Engineer: The target is a type II toxin-antitoxin system RelE/ParE family toxin: MVKNKQIQVILSEEADEQIMKLNEIVGEEIKRGIKKSENQILLKSSKRAIDILKSNPFAGTHVKKSLMPEKYIKNYDASNLWKFDLSNFWRMIYTVKGNDIEIISFILDIVDHNTYNKIFGYRKK

The starting binder is a nanobody: QVQLQESGGGLVQPGSSLRLSCAASGFDFVNYWMHWVRQAPGKGPEWVSSISKNGKHTNYATSVKGRFSISRDNPSKTLYLQMNSLRPEDSAVYYCARSLFYVGPGNLGGLDYRGQGTQVTVSS

Predicted starting complex, target first:
């Protein structure tokens, strides 16, 4: 049970850079007086997703093992994959690692709809 | 427990340099963005600078850009702020803080502060 283990969230370099760039874009929008944007909604959604994963690593949707894109297997040695829906069809892609004392949600990627379809897009019809 | 301890402040003249240090313990330092925030008497906190987990990305408030340099040493779990060409308006208590990810300027509510700060006083 996750209640009796230390729960951590770690961002990959790719995911960390994506959040940084999104923060910079939102920062510039705020300086120009833009009060509401898709970027601001996405940043808020991403922060909320991370907060949820800090307490429930399994809050996302499990990706069937046979459907895991090679990118995440090869680049991160992921043995499982989860997705967390964000605003405007964006997805946060993560893998869950664990041992006797801790559970880690390792956030691998934050992708828009087009990129998600490109990475996950080869599917049976 | 999580600890952040700032040091290296002092009383200096305008144009001087100081190097602040922040010793971290009780958490996995390499997995956190680190930040400097300052607070002058009677004013709200002001974000100064941020540095990414591996040190490759840095950002500065416009008021300090070109004069201050943030760095970190992950093996020793220490954050630094090199402050050059100090001005009286740089006088403040300087705090280090951590966050799990980048939280741009003006979003100080996402930062985790643990230290008592170090006083920098620049007097003419």
């Amino acid at each position: 049970m996750v209640k009796n283990k230390q729960i951590q969230v770690i961002l990959s370099e790719e995911a960390d850079e994506q959040i940084m760039k999104l923060n910079e874009i939102v920062g510039e929008e705020i300086k120009r007086g833009i009060k509401k944007s898709e970027n601001q909604i996405l940043l808020k959604s991403s922060k909320r997703a991370i907060d949820i994963l800090k307490s429930n690593p399994f809050a996302g949707t499990h990706v069937k093992k046979s459907l895991m894109p090679e990118k995440y297997i090869k680049n991160y040695d992921a043995s499982n994959l989860w997705k967390f829906d964000l605003s405007n069809f964006w997805r946060m892609i993560y893998t869950v690692k664990g041992n006797d004392i801790e559970i880690i949600s390792f956030i691998l990627d934050i992708v828009d709809h087009n990129t998600y379809n490109k990475i996950f897009g080869y599917r049976k019809k | 427990q999580v600890q952040l301890q700032e040091s290296g402040g002092g009383l200096v003249q305008p144009g001087s340099s100081l190097r602040l240090s922040c010793a971290a313990s009780g958490f996995d330092f390499v997995n956190y963005w680190m930040h400097w925030v300052r607070q002058a008497p009677g004013k709200g906190p002001e974000w100064v600078s941020s540095i990414s987990k591996n040190g490759k990305h840095t950002n500065y408030a416009t008021s300090v850009k070109g004069r201050f340099s943030i760095s970190r040493d992950n093996p020793s779990k220490t954050l630094y702020l090199q402050m050059n060409s100090l001005r009286p308006e740089d006088s403040a208590v300087y705090y280090c803080a951590r966050s799990l990810f980048y939280v741009g300027p003006g979003n100080l509510g996402g930062l985790d502060y643990r230290g008592q700060g170090t006083q920098v006083t620049v007097s003419s």

How does it sit on the toxin?

Analyst: All structures and outcomes here are model predictions, untested by experiment. Numbering runs sequentially along each chain, with no antibody scheme.

The nanobody covers a patch of helix and strand. In CDR1, N31 rests on the target's strand residue I10, while W33 lies against helical D16 and M20 and hydrogen-bonds to D16. H57 in CDR2 also meets target M20. In CDR3, L100 contacts the target's V9 and K54, F101 its I19, K47 and I50, and Y102 its M20 and N23. The backbones of binder Y102 and G104 hydrogen-bond to target N23. Each variant is compared with the parent sequence, meaning the best design so far.

Engineer: What does W33->Y do in CDR1?

Analyst: It is predicted to weaken binding. Tryptophan both covers target M20 and hydrogen-bonds to D16, whereas the tyrosine variant has no reliable modelled placement. A smaller ring with a differently positioned donor may be unable to do both jobs.

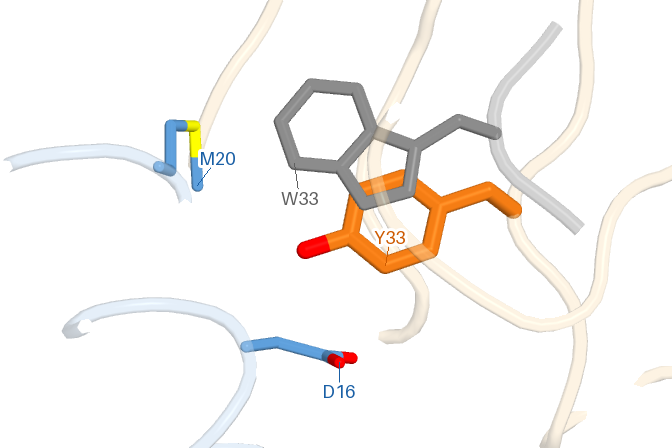
W33->Y beside target D16 and M20, with the old side chain gray, the new one orange and target residues blue. Dashes in these pictures mark polar contacts in a single prediction; the text goes by what most predictions agree on, which may be fewer bonds.

Engineer: And N54->S, in CDR2?

Analyst: This mutation is predicted to destabilize the complex. Asparagine only grazes target E13, and the variant's arrangement is uncertain, so contacts explain little. Serine may be too short to offer that carboxylate a polar partner.

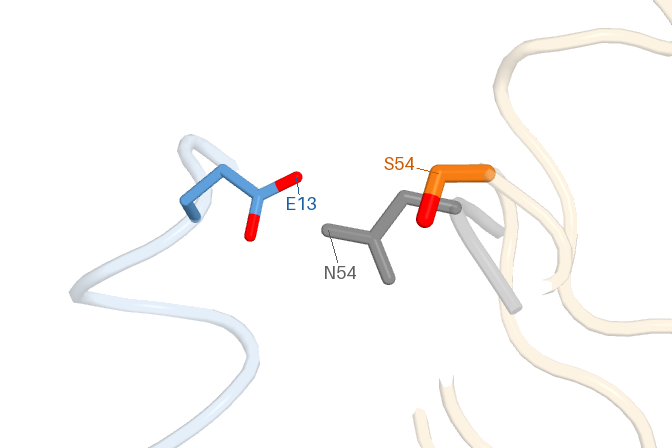
N54->S shown with target E13.

Engineer: How does V103->Y fare in CDR3?

Analyst: Binding is predicted to weaken. Valine just brushes target N23, and no dependable pose emerges with tyrosine. Perhaps the loop accommodates a compact, branched side chain more easily than a long aromatic one.

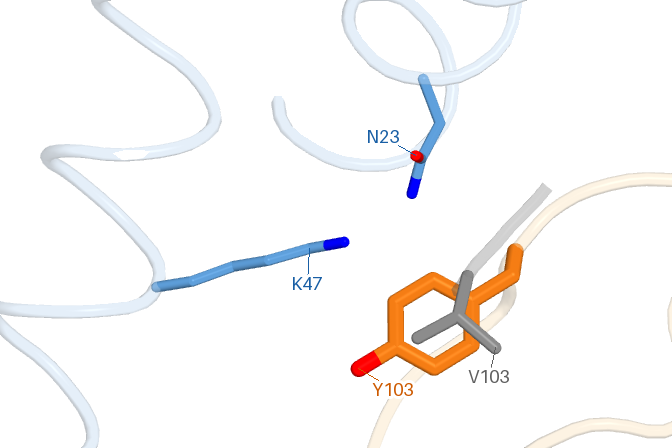
V103->Y shown with target N23 and K47.

Engineer: What about N31->W in CDR1?

Analyst: It is predicted to destabilize the complex. Asparagine sits against target I10, and although tryptophan could in principle suit that hydrophobic neighbor, the variant cannot be placed with confidence. Its bulk may fit poorly beside the strand.

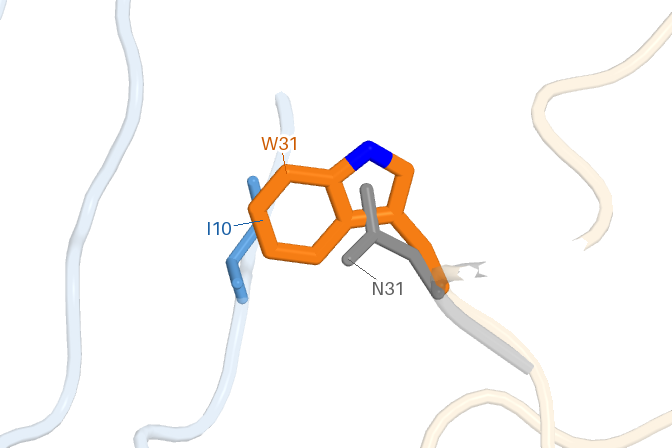
N31->W laid onto the earlier design's pose, with target I10.

Engineer: Back at position 33, what happens with W33->F?

Analyst: Phenylalanine is predicted to weaken binding. Its placement is unresolved, but it has no side-chain donor to replace tryptophan's hydrogen bond to target D16. Since tyrosine also falls short, the indole's size and donor geometry probably matter more than aromatic character alone.

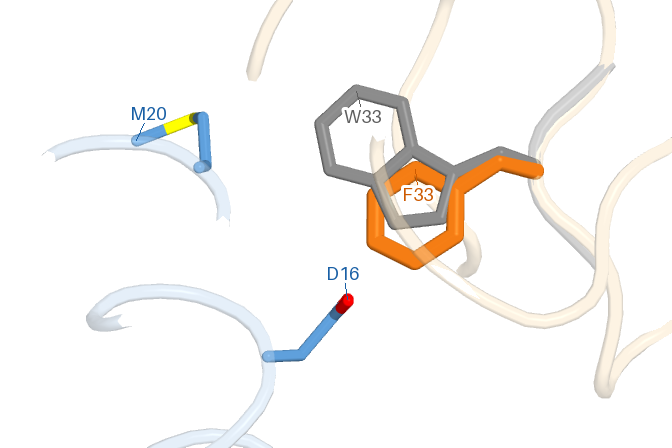
W33->F overlaid on the earlier design's pose, with target D16 and M20.

Engineer: What is the effect of H57->F in CDR2?

Analyst: The swap is predicted to destabilize the complex. Histidine leans on target M20, while the variant has no trustworthy geometry. Phenylalanine generally suits methionine, so the loss hints that histidine's polarity or smaller size is useful here.

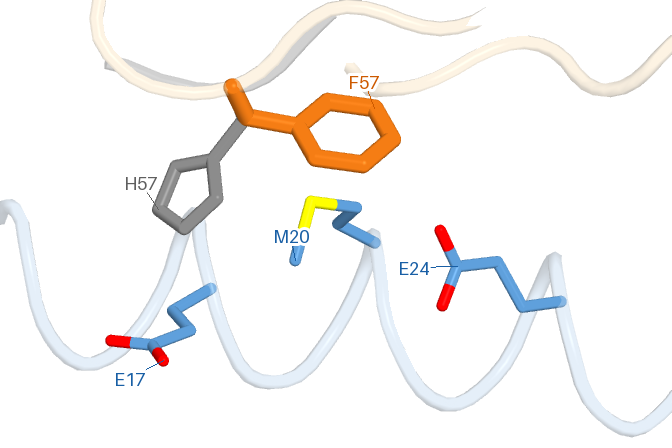
H57->F laid onto the earlier design's pose, with target E17, M20 and E24.

Engineer: And K53->R in the same loop?

Analyst: That is predicted to weaken binding. Lysine makes only glancing contact with target L11 and D16, and it is unclear how the arginine variant sits. The charge is unchanged, so the broader guanidinium group may be the difficulty.

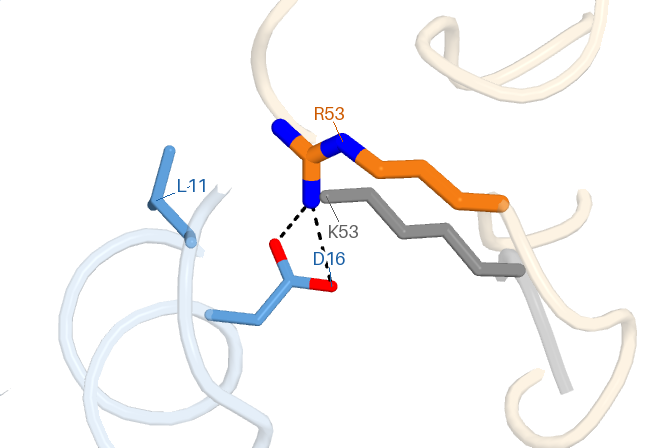
K53->R shown with target L11 and D16.

Engineer: How does H57->W compare with the parent sequence?

Analyst: It is predicted to destabilize the complex, so the starting design remains the parent sequence. No convincing pose replaces histidine's contact with target M20. Both replacements are larger and more hydrophobic, suggesting that this position prefers a small, polar ring.

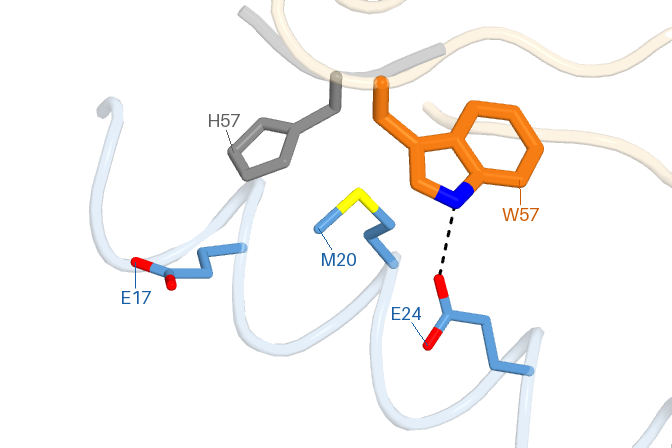
H57->W shown with target E17, M20 and E24.

Engineer: What does G110->D do in CDR3?

Analyst: It is predicted to strengthen binding, and it joins the parent sequence. Glycine has no lasting contact with the target, whereas aspartate forms a salt bridge with its helical K47. Binder K53 also gains a hydrogen bond to the backbone of target L11. Pairing a carboxylate with the target's lysine plausibly helps anchor the loop.

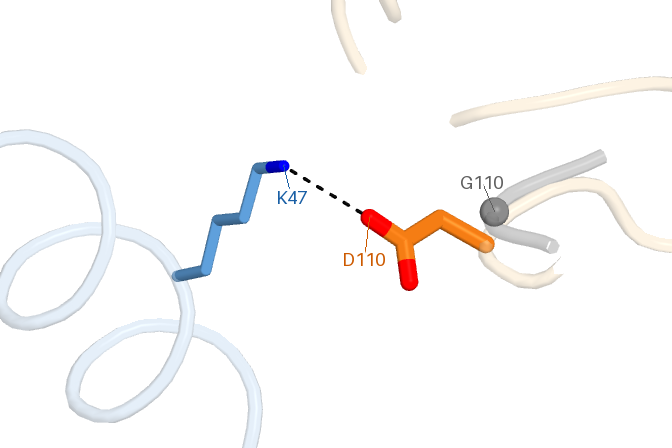
G110->D shown with target K47.

Engineer: What about L100->R, also in CDR3?

Analyst: This is predicted to weaken binding greatly. In the current parent sequence, leucine lightly touches target V9, L11, D16, I50 and K54, and with arginine the binding geometry becomes uncertain. A positive charge is probably unwelcome among those hydrophobic residues and near K54, so even light contacts can mark a sensitive position.

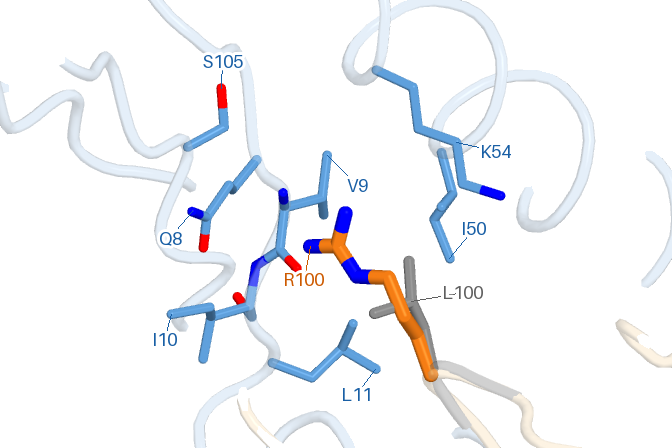
L100->R laid onto the earlier design's pose, with target residues including V9, L11, I50 and K54.

Engineer: And N107->I, further along that loop?

Analyst: Isoleucine is predicted to destabilize the complex. Asparagine only skims target N23 and K47, and the variant yields no reliable arrangement, leaving the cause open. An amide may suit those polar neighbors, or the loop's shape, better than a branched hydrocarbon.

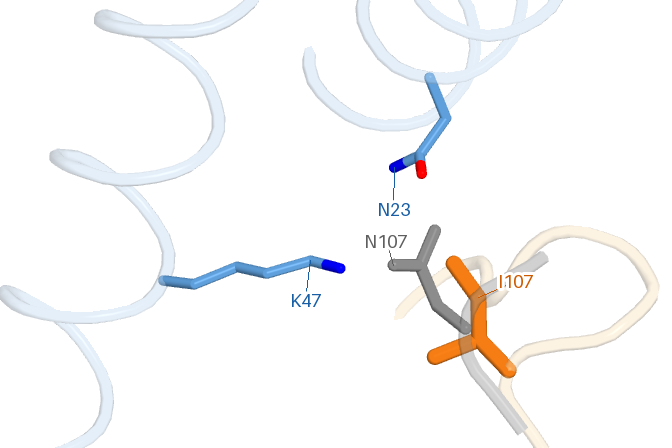
N107->I shown with target N23 and K47.

Engineer: How does Y102->T turn out in CDR3?

Analyst: Binding is predicted to weaken. Threonine still lies against target M20 and N23, but the hydrogen bond from this position's backbone to N23 disappears. The tyrosine ring may help hold the main chain where that bond can form.

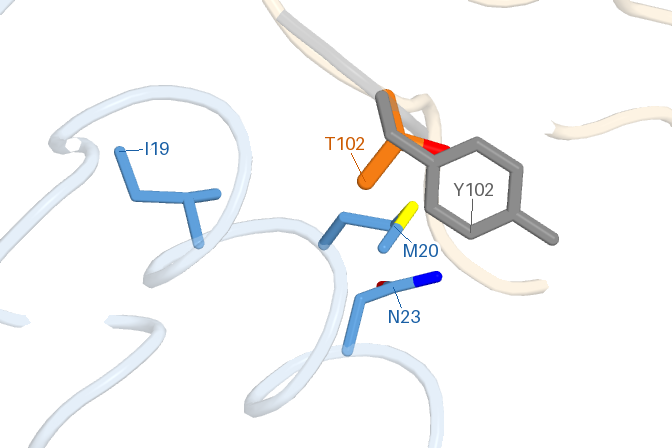
Y102->T shown with target I19, M20 and N23.

Engineer: What happens next door with F101->Q?

Analyst: It is predicted to destabilize the complex. Glutamine keeps phenylalanine's contacts with target I19 and I50 but loses K47, and binder W33 stops packing against target D16. A polar amide is probably a poor match for the two isoleucines. The parent sequence still carries only G110->D.

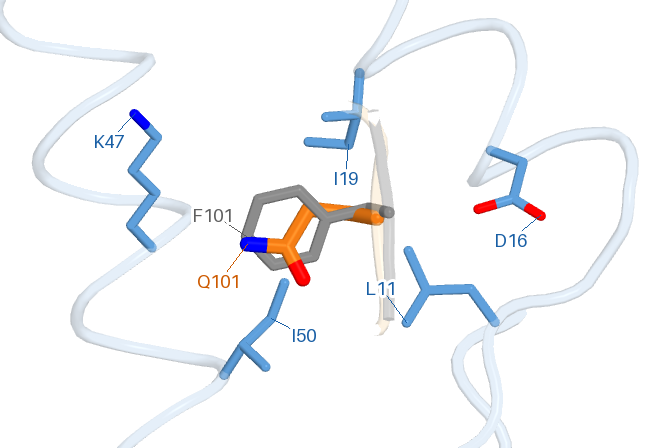
F101->Q shown with target L11, D16, I19, K47 and I50.

Engineer: What about G106->Y in CDR3?

Analyst: This mutation is predicted to stabilize the complex and is carried forward with G110->D. Where glycine makes no consistent contact, tyrosine lies against the target's helical G27 and I30. Because G27 has no side chain, it likely lets the ring approach the helix closely, with I30 supplying hydrophobic surface.

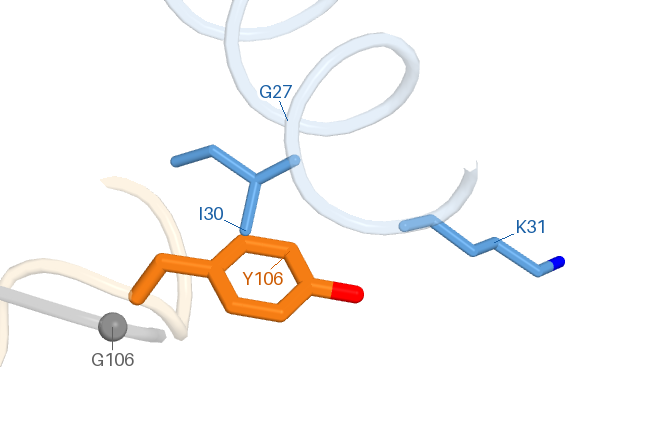
G106->Y shown with target G27, I30 and K31.

Engineer: And F101->I in that loop?

Analyst: It is predicted to strengthen binding and enters the parent sequence. Isoleucine retains the contacts with target I19, K47 and I50 and adds L11. Binder L100 now also rests on L11, and binder N31 gains a hydrogen bond to the backbone of target V9, although binder K53 loses its bond to the L11 backbone. Taken with the glutamine variant, this suggests that the site wants a hydrophobic group, and that a compact one lets nearby residues settle against the strand.

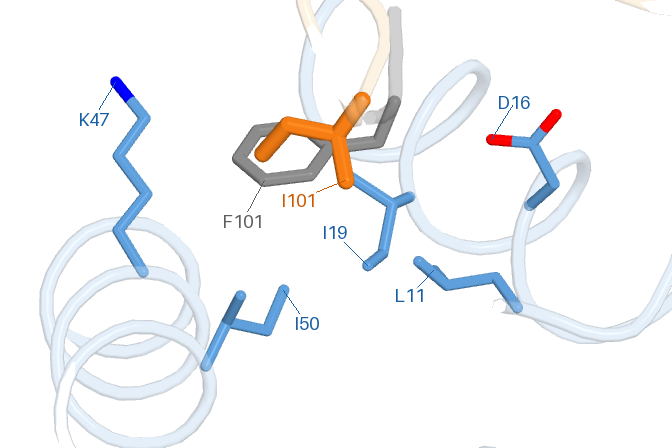
F101->I shown with target L11, D16, I19, K47 and I50.

Engineer: Which design ranks best overall?

Analyst: The one carrying F101->I/G106->Y/G110->D: QVQLQESGGGLVQPGSSLRLSCAASGFDFVNYWMHWVRQAPGKGPEWVSSISKNGKHTNYATSVKGRFSISRDNPSKTLYLQMNSLRPEDSAVYYCARSLIYVGPYNLGDLDYRGQGTQVTVSS

Together, these mutations are predicted to strengthen binding greatly over the start, with moderate confidence in the modelled interface. In that model, CDR2 also engages the target's acidic helix residues: binder K53 forms a salt bridge with D16, K56 forms one with E13, and N54 hydrogen-bonds to E13.

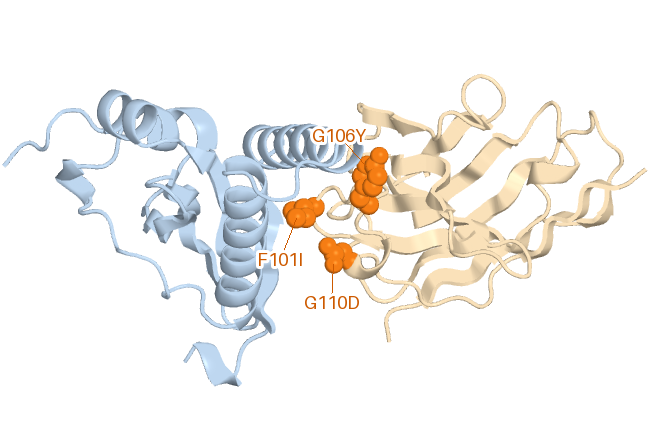
The whole final complex, with the target pale blue, the binder pale orange and the side chains of F101->I/G106->Y/G110->D as orange spheres.

Engineer: So what does this target want from a binder?

Analyst: The predictions favor a hydrophobic center, with leucine at binder position 100 against target V9 and L11, and isoleucine at 101 among target L11, I19, K47 and I50. Along the helical surface, they favor tryptophan at 33 for target D16 and M20, tyrosine at 102 for M20 and N23, and tyrosine at 106 for G27 and I30. Around these, they favor complementary charges, with aspartate at 110 facing target K47 and the CDR2 lysines facing D16 and E13.

They disfavor arginine at binder position 100 most strongly, and also glutamine at 101, smaller rings at 33 and threonine at 102. Added bulk at 31, 53, 57 or 103 fares worse in the variants tried, as does replacing the asparagines at 54 and 107. Most of those variants lack a reliable pose, so their ranking is clearer than the reasons for it.